An antibody Fv against a bacterial winged helix-turn-helix transcriptional regulator

The starting design is an Fv that spans two surfaces of its target, a bacterial winged helix-turn-helix transcriptional regulator. VH sets CDR-H2 on a largely hydrophobic patch between helices, while VL covers an acidic surface nearby. All structures and binding effects here come from computation rather than measurement.

Target sequence: MLDEQEINRLAETFKVLGDPTRIKILSALATEELCVCDLAAALELSVSAVSHQLRVLKGARLVKYRREGKNIFYSLDDEHVISLFRLALEHVRHN

Starting design: VH: EVQLVQSGAEVKKPGSSVKVSCKASGGSSSLVTISWVRQAPGQGLEWMGGITLILDKANYAQKFQGRVTITADESTSTAYMELSSLRSEDTAVYYCARLVRGIGDVVIWGQGTLVTVSS VL: NFMLTQPHSVSESPGKTVTISCTRSSGSISSYRVYWYQQRPGSAPTTVIYRGINRPSGVPDRFSGSIDSSSNSASLTISGLKTEDEADYYCQSRDVRLGQNVFGGGTKLTVL

In silico complex, binder last:
């Protein structure tokens, strides 16, 4: 039986994933590390809108970032996030 | 240490198809994408297409759209490139190349597979 | 969608410095999407610069990469040339929106 903290964290994770814009961001990051500018261009969104979504995703530990000079690059947080995305995608595609 | 081992050389007739394999072995680095790049004799590198493994989604260079199919089987750590309707100008060395996270995003190359298309 | 243009060949004496250019035809060149590969005859390419300016472990520090936004170009500079540096060099970049990879035409470096 999951404890209350685990239930709440798991529910929050799925709530964050339940947004088409955030799924588009995760899909783009599945291919490569990207800065906010590349994500904004690829999704045809403003930099501020993408930055906001990245903060939400980071808060749920779905993405991470690193600094390189003046650039900040985002990627999927870890192998568990990658596996979760892959399994969910596989489920959606099977009928 | 990750290595990419490709299938052996092939001799094909015009109009046929070839399927080249690329098996990843060694290491436990995260595999992100696999690209296929060819090089005709005395010519430069030409990107044919690639596959994003997590999405199971291939993208192709416009020149090869309709003739190339790129797939992957994660259970065997193997990617495949199939080129159909072969012509003599398809004679080339075919490389697979792979982005490996955690080592400065270094691209690792397979040894190459010579495909010769002749009558 | 865009092209990467490199000089066909360059040559220089041992101990000297060469710079190989890679000019993007449209859209802005970006340092974090530029890679440089070295290919010796009969061998597969190897990465000598990733993300415009970084060297993989094992690549000598006489190899360096740079970006010039004003000319929309990347450059590979090899100082202290050695005969073992004689090879073909390719730049490569990616169009993130279209999911396309583009290689430059390649530059044959001769060390005389």

Numbering runs sequentially along each chain. Binder residues are marked VH or VL, and unmarked residues are the target's. Each trial modifies the reference, meaning the best design so far, initially the starting one.

1. The variant with VH T52I, VH R101H and VL R94Y is predicted to sink far below the reference in affinity. VH Thr52 hydrogen-bonds to Thr31, VL Arg94 forms a salt bridge with Glu32, and VH Arg101 only grazes the target. The variant cannot be placed reliably, but isoleucine lacks the hydroxyl and tyrosine the charge behind those bonds.

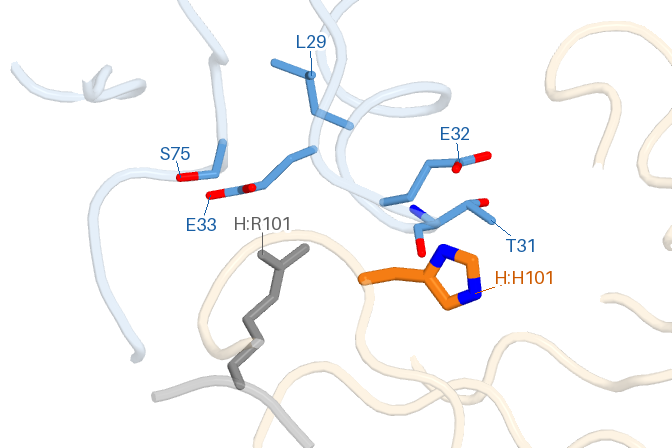
VH R101H overlaid on the reference pose near target Leu29, Glu32 and Glu33, with the old side chain gray, the new orange and the target blue. Here and below, any dashes link polar atoms that lie close in one sampled model; only those that persist from model to model count as bonds in the text.

2. What VH V32Q and L55S with VL N54H and V96H produce is much weaker predicted binding. Polar groups replace VH Val32 on Thr31, VH Leu55 on Ala30 and Phe85, and VL Val96 on Leu34, and VL Asn54, which hydrogen-bonds to Glu68, also goes. Lost hydrophobic packing is a plausible cause, though the new pose is uncertain.

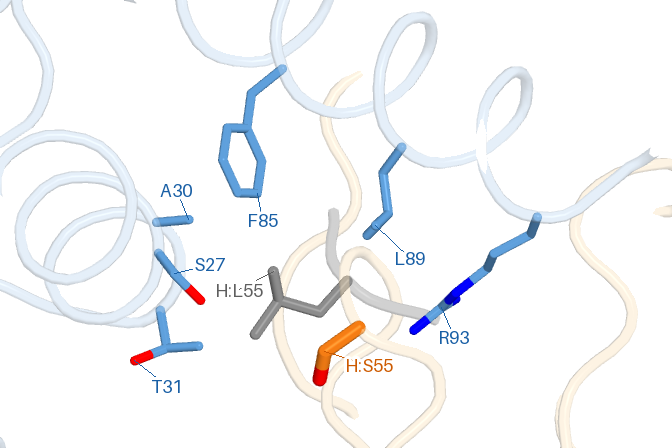
VH L55S beside target Ala30, Phe85 and Arg93.

3. Against the reference, VH T52V and D56Y with VL Y32A and R94D lose on predicted affinity. No dependable pose emerges. Valine cannot keep the hydrogen bond to Thr31, alanine removes a ring lying on Cys35, Asp38 and Phe73, and aspartate may repel Glu32. VH Asp56 only brushes Arg93 to begin with.

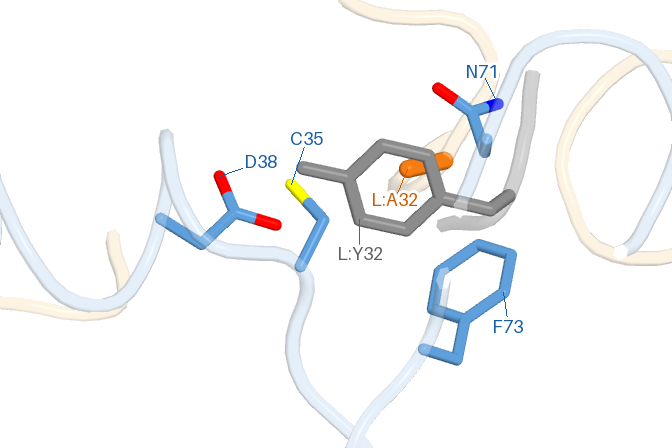
VL Y32A beside target Cys35, Asp38 and Phe73.

4. With VH I54V, VL Y32I and VL R33N, computed affinity stays about level. The shorter valine keeps Arg86 but loses Ala30, Ile82 and Phe85. VL Ile32 covers the same residues as tyrosine, without its hydrogen bond, and VL Asn33 turns a salt bridge to Asp38 into a hydrogen bond. New packing of VL Arg97 on Ala42 may compensate. Ties are not carried forward.

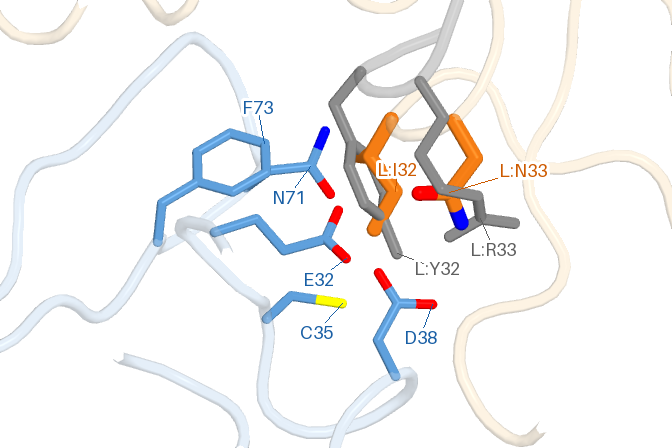
VL Y32I and R33N near target Cys35, Asp38 and Phe73.

5. VH I54L, I103L and D105S with VL R33L produce essentially unaltered predicted binding. VH Leu54 keeps isoleucine's partners, VH Leu103 makes no lasting contact, and VH Ser105 removes a negative charge near Glu33. VL Leu33 rests on Asp38 without a salt bridge. Elsewhere hydrogen bonds come and go, with VH Thr52 losing its own, so the effects may cancel.

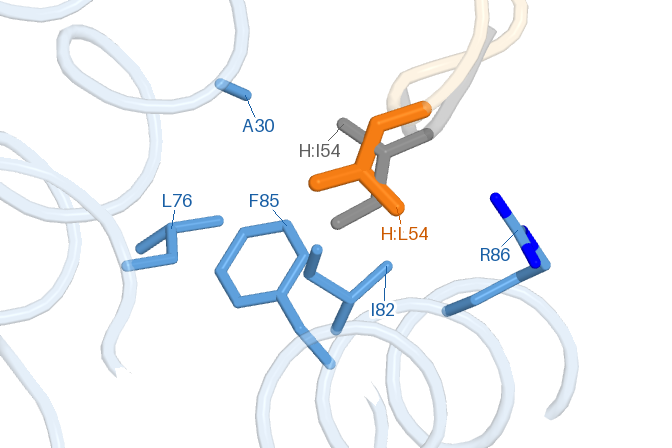
VH I54L among target Ala30, Ile82, Phe85 and Arg86.

6. Against the reference, VH I54L with VL Y32G and I53T ties on modelled affinity. Leucine again preserves the packing, and VL Thr53 just reaches Glu68. Glycine gives up the tyrosine's contacts, but VL Arg33 now meets Phe73 and hydrogen-bonds to the Glu33 backbone, perhaps making up for the ring.

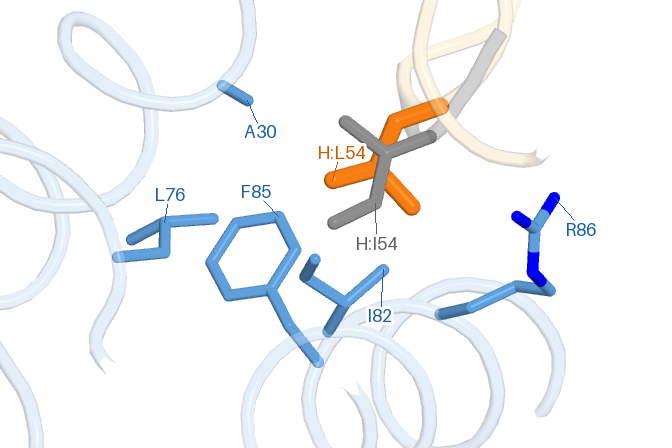
VH I54L facing target Ala30, Ile82 and Phe85.

7. With VH S30G, VH I54Y and VL Y32K, expected affinity falls below the reference. Glycine removes the hydroxyl of VH Ser30, a hydrogen-bond partner of Glu79. Tyrosine may be too bulky between Ala30 and Phe85, and lysine brings charge toward Cys35 and Phe73. Without a trustworthy pose, these remain guesses.

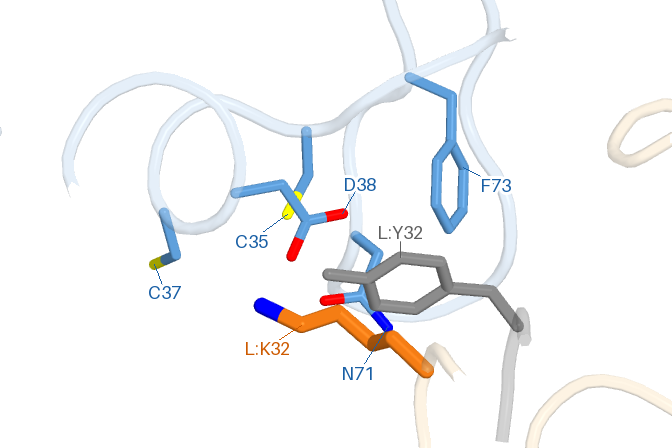
VL Y32K beside target Cys35, Asp38 and Phe73.

8. What VH S30A and D56E with VL R33N and R94H produce is weaker computed binding. The placement is unresolved, but the variant lacks the serine that bonds to Glu79 and the arginines that pair with Asp38 and Glu32. Since trial 4 tolerates VL R33N, VL Arg94 looks the more important arginine.

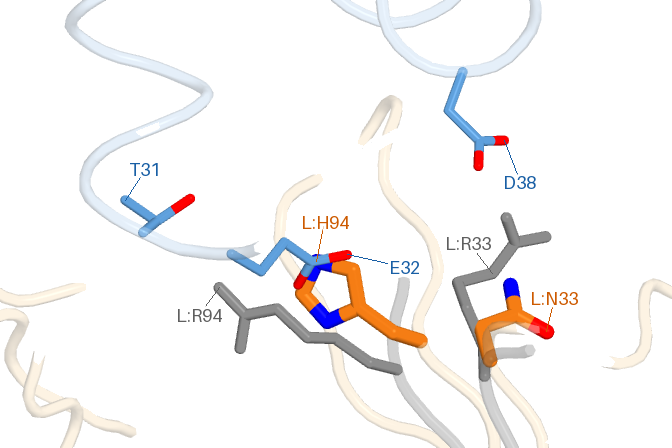
VL R94H and R33N near target Glu32 and Asp38.

9. Against the reference, VH S30F and L55I with VL R94Y lose on predicted affinity. VH Phe30 trades the Glu79 bond for packing on Ile82 and Arg86. VH Ile55 shifts from Ala30 to Leu89, keeping Phe85 and its backbone bond to Arg93. VL Tyr94 hydrogen-bonds to Glu32 in place of the salt bridge, and VH Thr52 loses its bond to Thr31. These polar losses may outweigh the new packing.

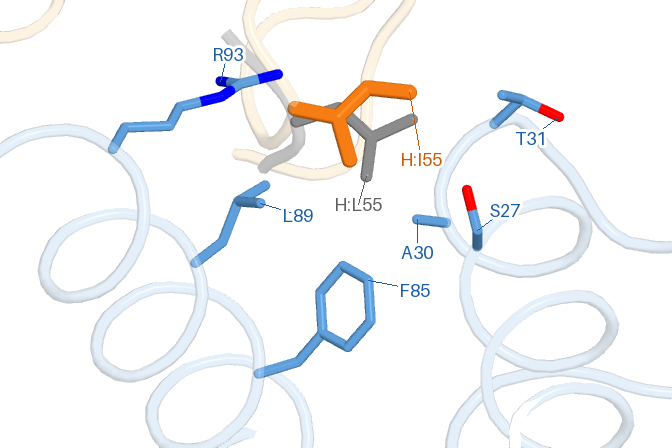
VH L55I near target Ala30, Phe85 and Leu89.

10. With VH R101Q, VH D105T and VL R33T, predicted affinity stays roughly level. VH Gln101 settles against Glu32, VH Thr105 removes the like charge near Glu33, and VL Tyr50 gains a hydrogen bond to Glu68. Losing the Asp38 salt bridge, along with VL Tyr32's hydrogen bond to that residue, may offset these gains.

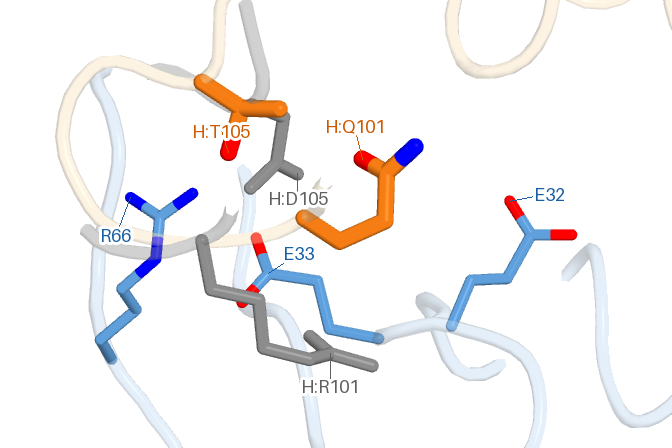
VH R101Q and D105T near target Glu32, Glu33 and Arg66, with the old binder overlaid on the new pose.

11. VL R33H, R94Y and V96K produce far weaker modelled binding. Both salt-bridging arginines become largely neutral residues, and lysine replaces the valine against Leu34. No pose is convincing, but the charge seems misplaced, removed from acidic partners and added beside a hydrophobic one.

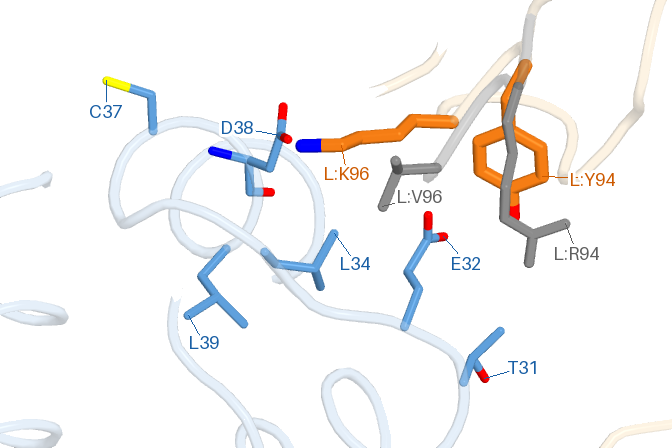
VL V96K and R94Y overlaid on the reference pose near target Glu32 and Leu34.

12. Against the reference, VH S30K, T33I and D56E with VL R51Q lose on computed affinity. VH Lys30 finds no stable partner, while VH Ile33 and VH Glu56 keep their predecessors' contacts. VL Gln51 replaces a like-charge approach to Arg66 with a hydrogen bond but gives up a salt bridge to Glu68. The lost links to Glu68 and Glu79 may explain the drop.

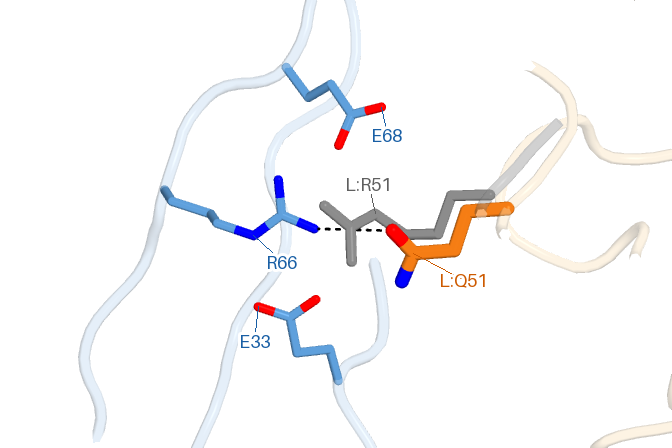
VL R51Q beside target Arg66 and Glu68.

13. With VH L55M and VL R33K, N54S and R97F, predicted affinity sinks below the reference. Flexible methionine may fit Ala30 and Phe85 less snugly, and serine may fall short of Glu68. Lysine conserves the charge near Asp38, and VL Arg97 only skims Ala41 beforehand. The pose is too uncertain to settle the cause.

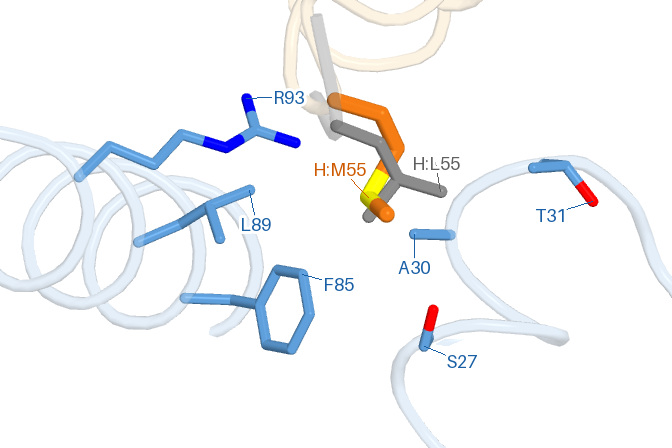
VH L55M near target Ala30, Phe85 and Leu89.

14. What VH S30L, I54L, L99K and R101Q produce is much tighter predicted binding, and this variant becomes the reference. VH Leu30 exchanges the Glu79 bond for packing on Ile82 and Arg86, alongside VH Leu54, whose partners are unchanged. VH Gln101 hydrogen-bonds to the Leu29 backbone and lies against Glu32 and Glu33. VH Lys99 has no steady contact, though its charge may suit that acidic loop. VH I54L and R101Q also appear in ties, and no single change can take the credit.

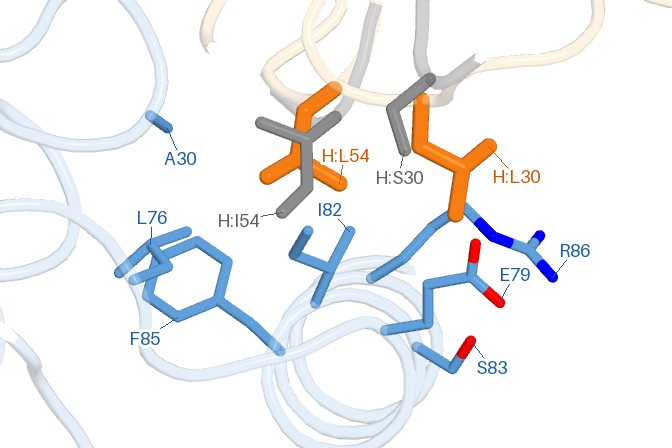
VH I54L and S30L near target Glu79, Ile82, Phe85 and Arg86.

15. Against the new reference, VH T52M and L54F with VL N54D lose heavily on predicted affinity. The binder has no reliable placement. Methionine removes the hydroxyl facing Thr31, phenylalanine may crowd the helical patch as tyrosine might in trial 7, and aspartate probably repels Glu68.

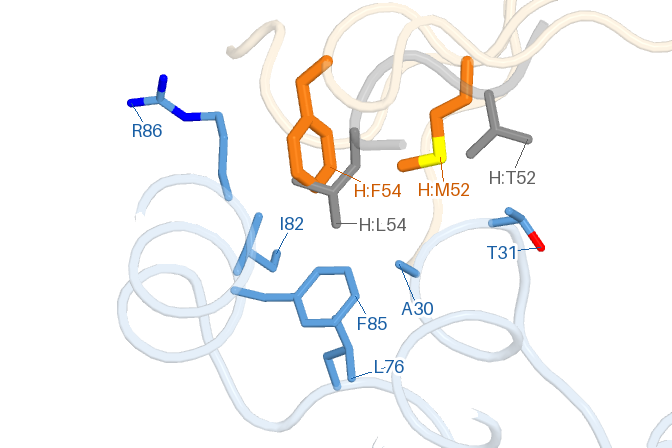
VH L54F and T52M near target Ala30, Thr31 and Phe85.

16. With VH V100E, VL R33N and VL Q100I, predicted affinity rises above the reference, and the changes are kept. Neither VH nor VL position 100 holds the target, before or after. VL Asn33 drops the Asp38 salt bridge, and VL Val96 and VL Arg97 shed contacts, while VH Leu53 and VH Leu54 gain backbone hydrogen bonds to Arg86. The Fv may seat differently, but contacts at the changed positions do not explain the gain.

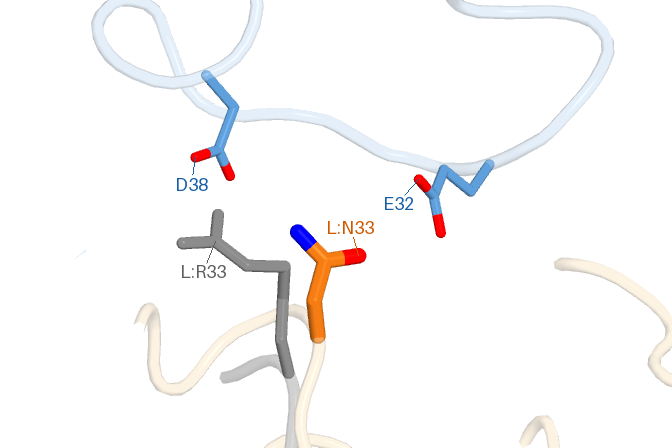
VL R33N near target Glu32 and Asp38.

The best design comes from trial 16 and is predicted to bind far better than the start. It carries VH S30L, I54L, L99K, V100E and R101Q, with VL R33N and Q100I.

Final design: VH: EVQLVQSGAEVKKPGSSVKVSCKASGGSSLLVTISWVRQAPGQGLEWMGGITLLLDKANYAQKFQGRVTITADESTSTAYMELSSLRSEDTAVYYCARKEQGIGDVVIWGQGTLVTVSS VL: NFMLTQPHSVSESPGKTVTISCTRSSGSISSYNVYWYQQRPGSAPTTVIYRGINRPSGVPDRFSGSIDSSSNSASLTISGLKTEDEADYYCQSRDVRLGINVFGGGTKLTVL

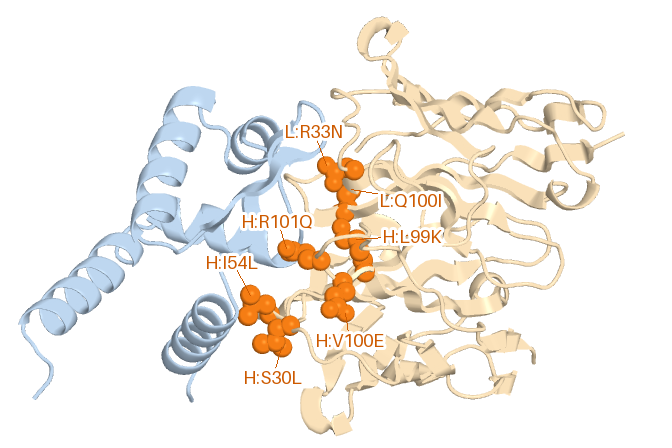
The final complex, with the target pale blue, the binder pale orange and side chains that differ from the start as orange spheres.

On the helical patch of Ala30, Ile82, Phe85 and Arg86, the predictions favor aliphatic side chains, with leucines at VH 30, 54 and 55, and VH Glu74 pairing with Arg86. From Leu29 to Glu32 they favor polar partners: VH Thr52 and VH Gln101 for hydrogen bonds, and VL Arg94 and VH Lys99, which both form salt bridges to Glu32 in the final model. They also favor keeping VL Val96 on Leu34, and VL Arg51 and VL Asn54 at Glu68. VL 32 and 33 appear more tolerant, and the Asp38 salt bridge is dispensable.

Because every trial combines changes, these preferences are inferences. With that caution, the predictions argue against aromatic rings at VH 54, polar or charged residues at VL 96, and replacing VH Thr52, VH Leu55, VL Asn54 or VL Arg94.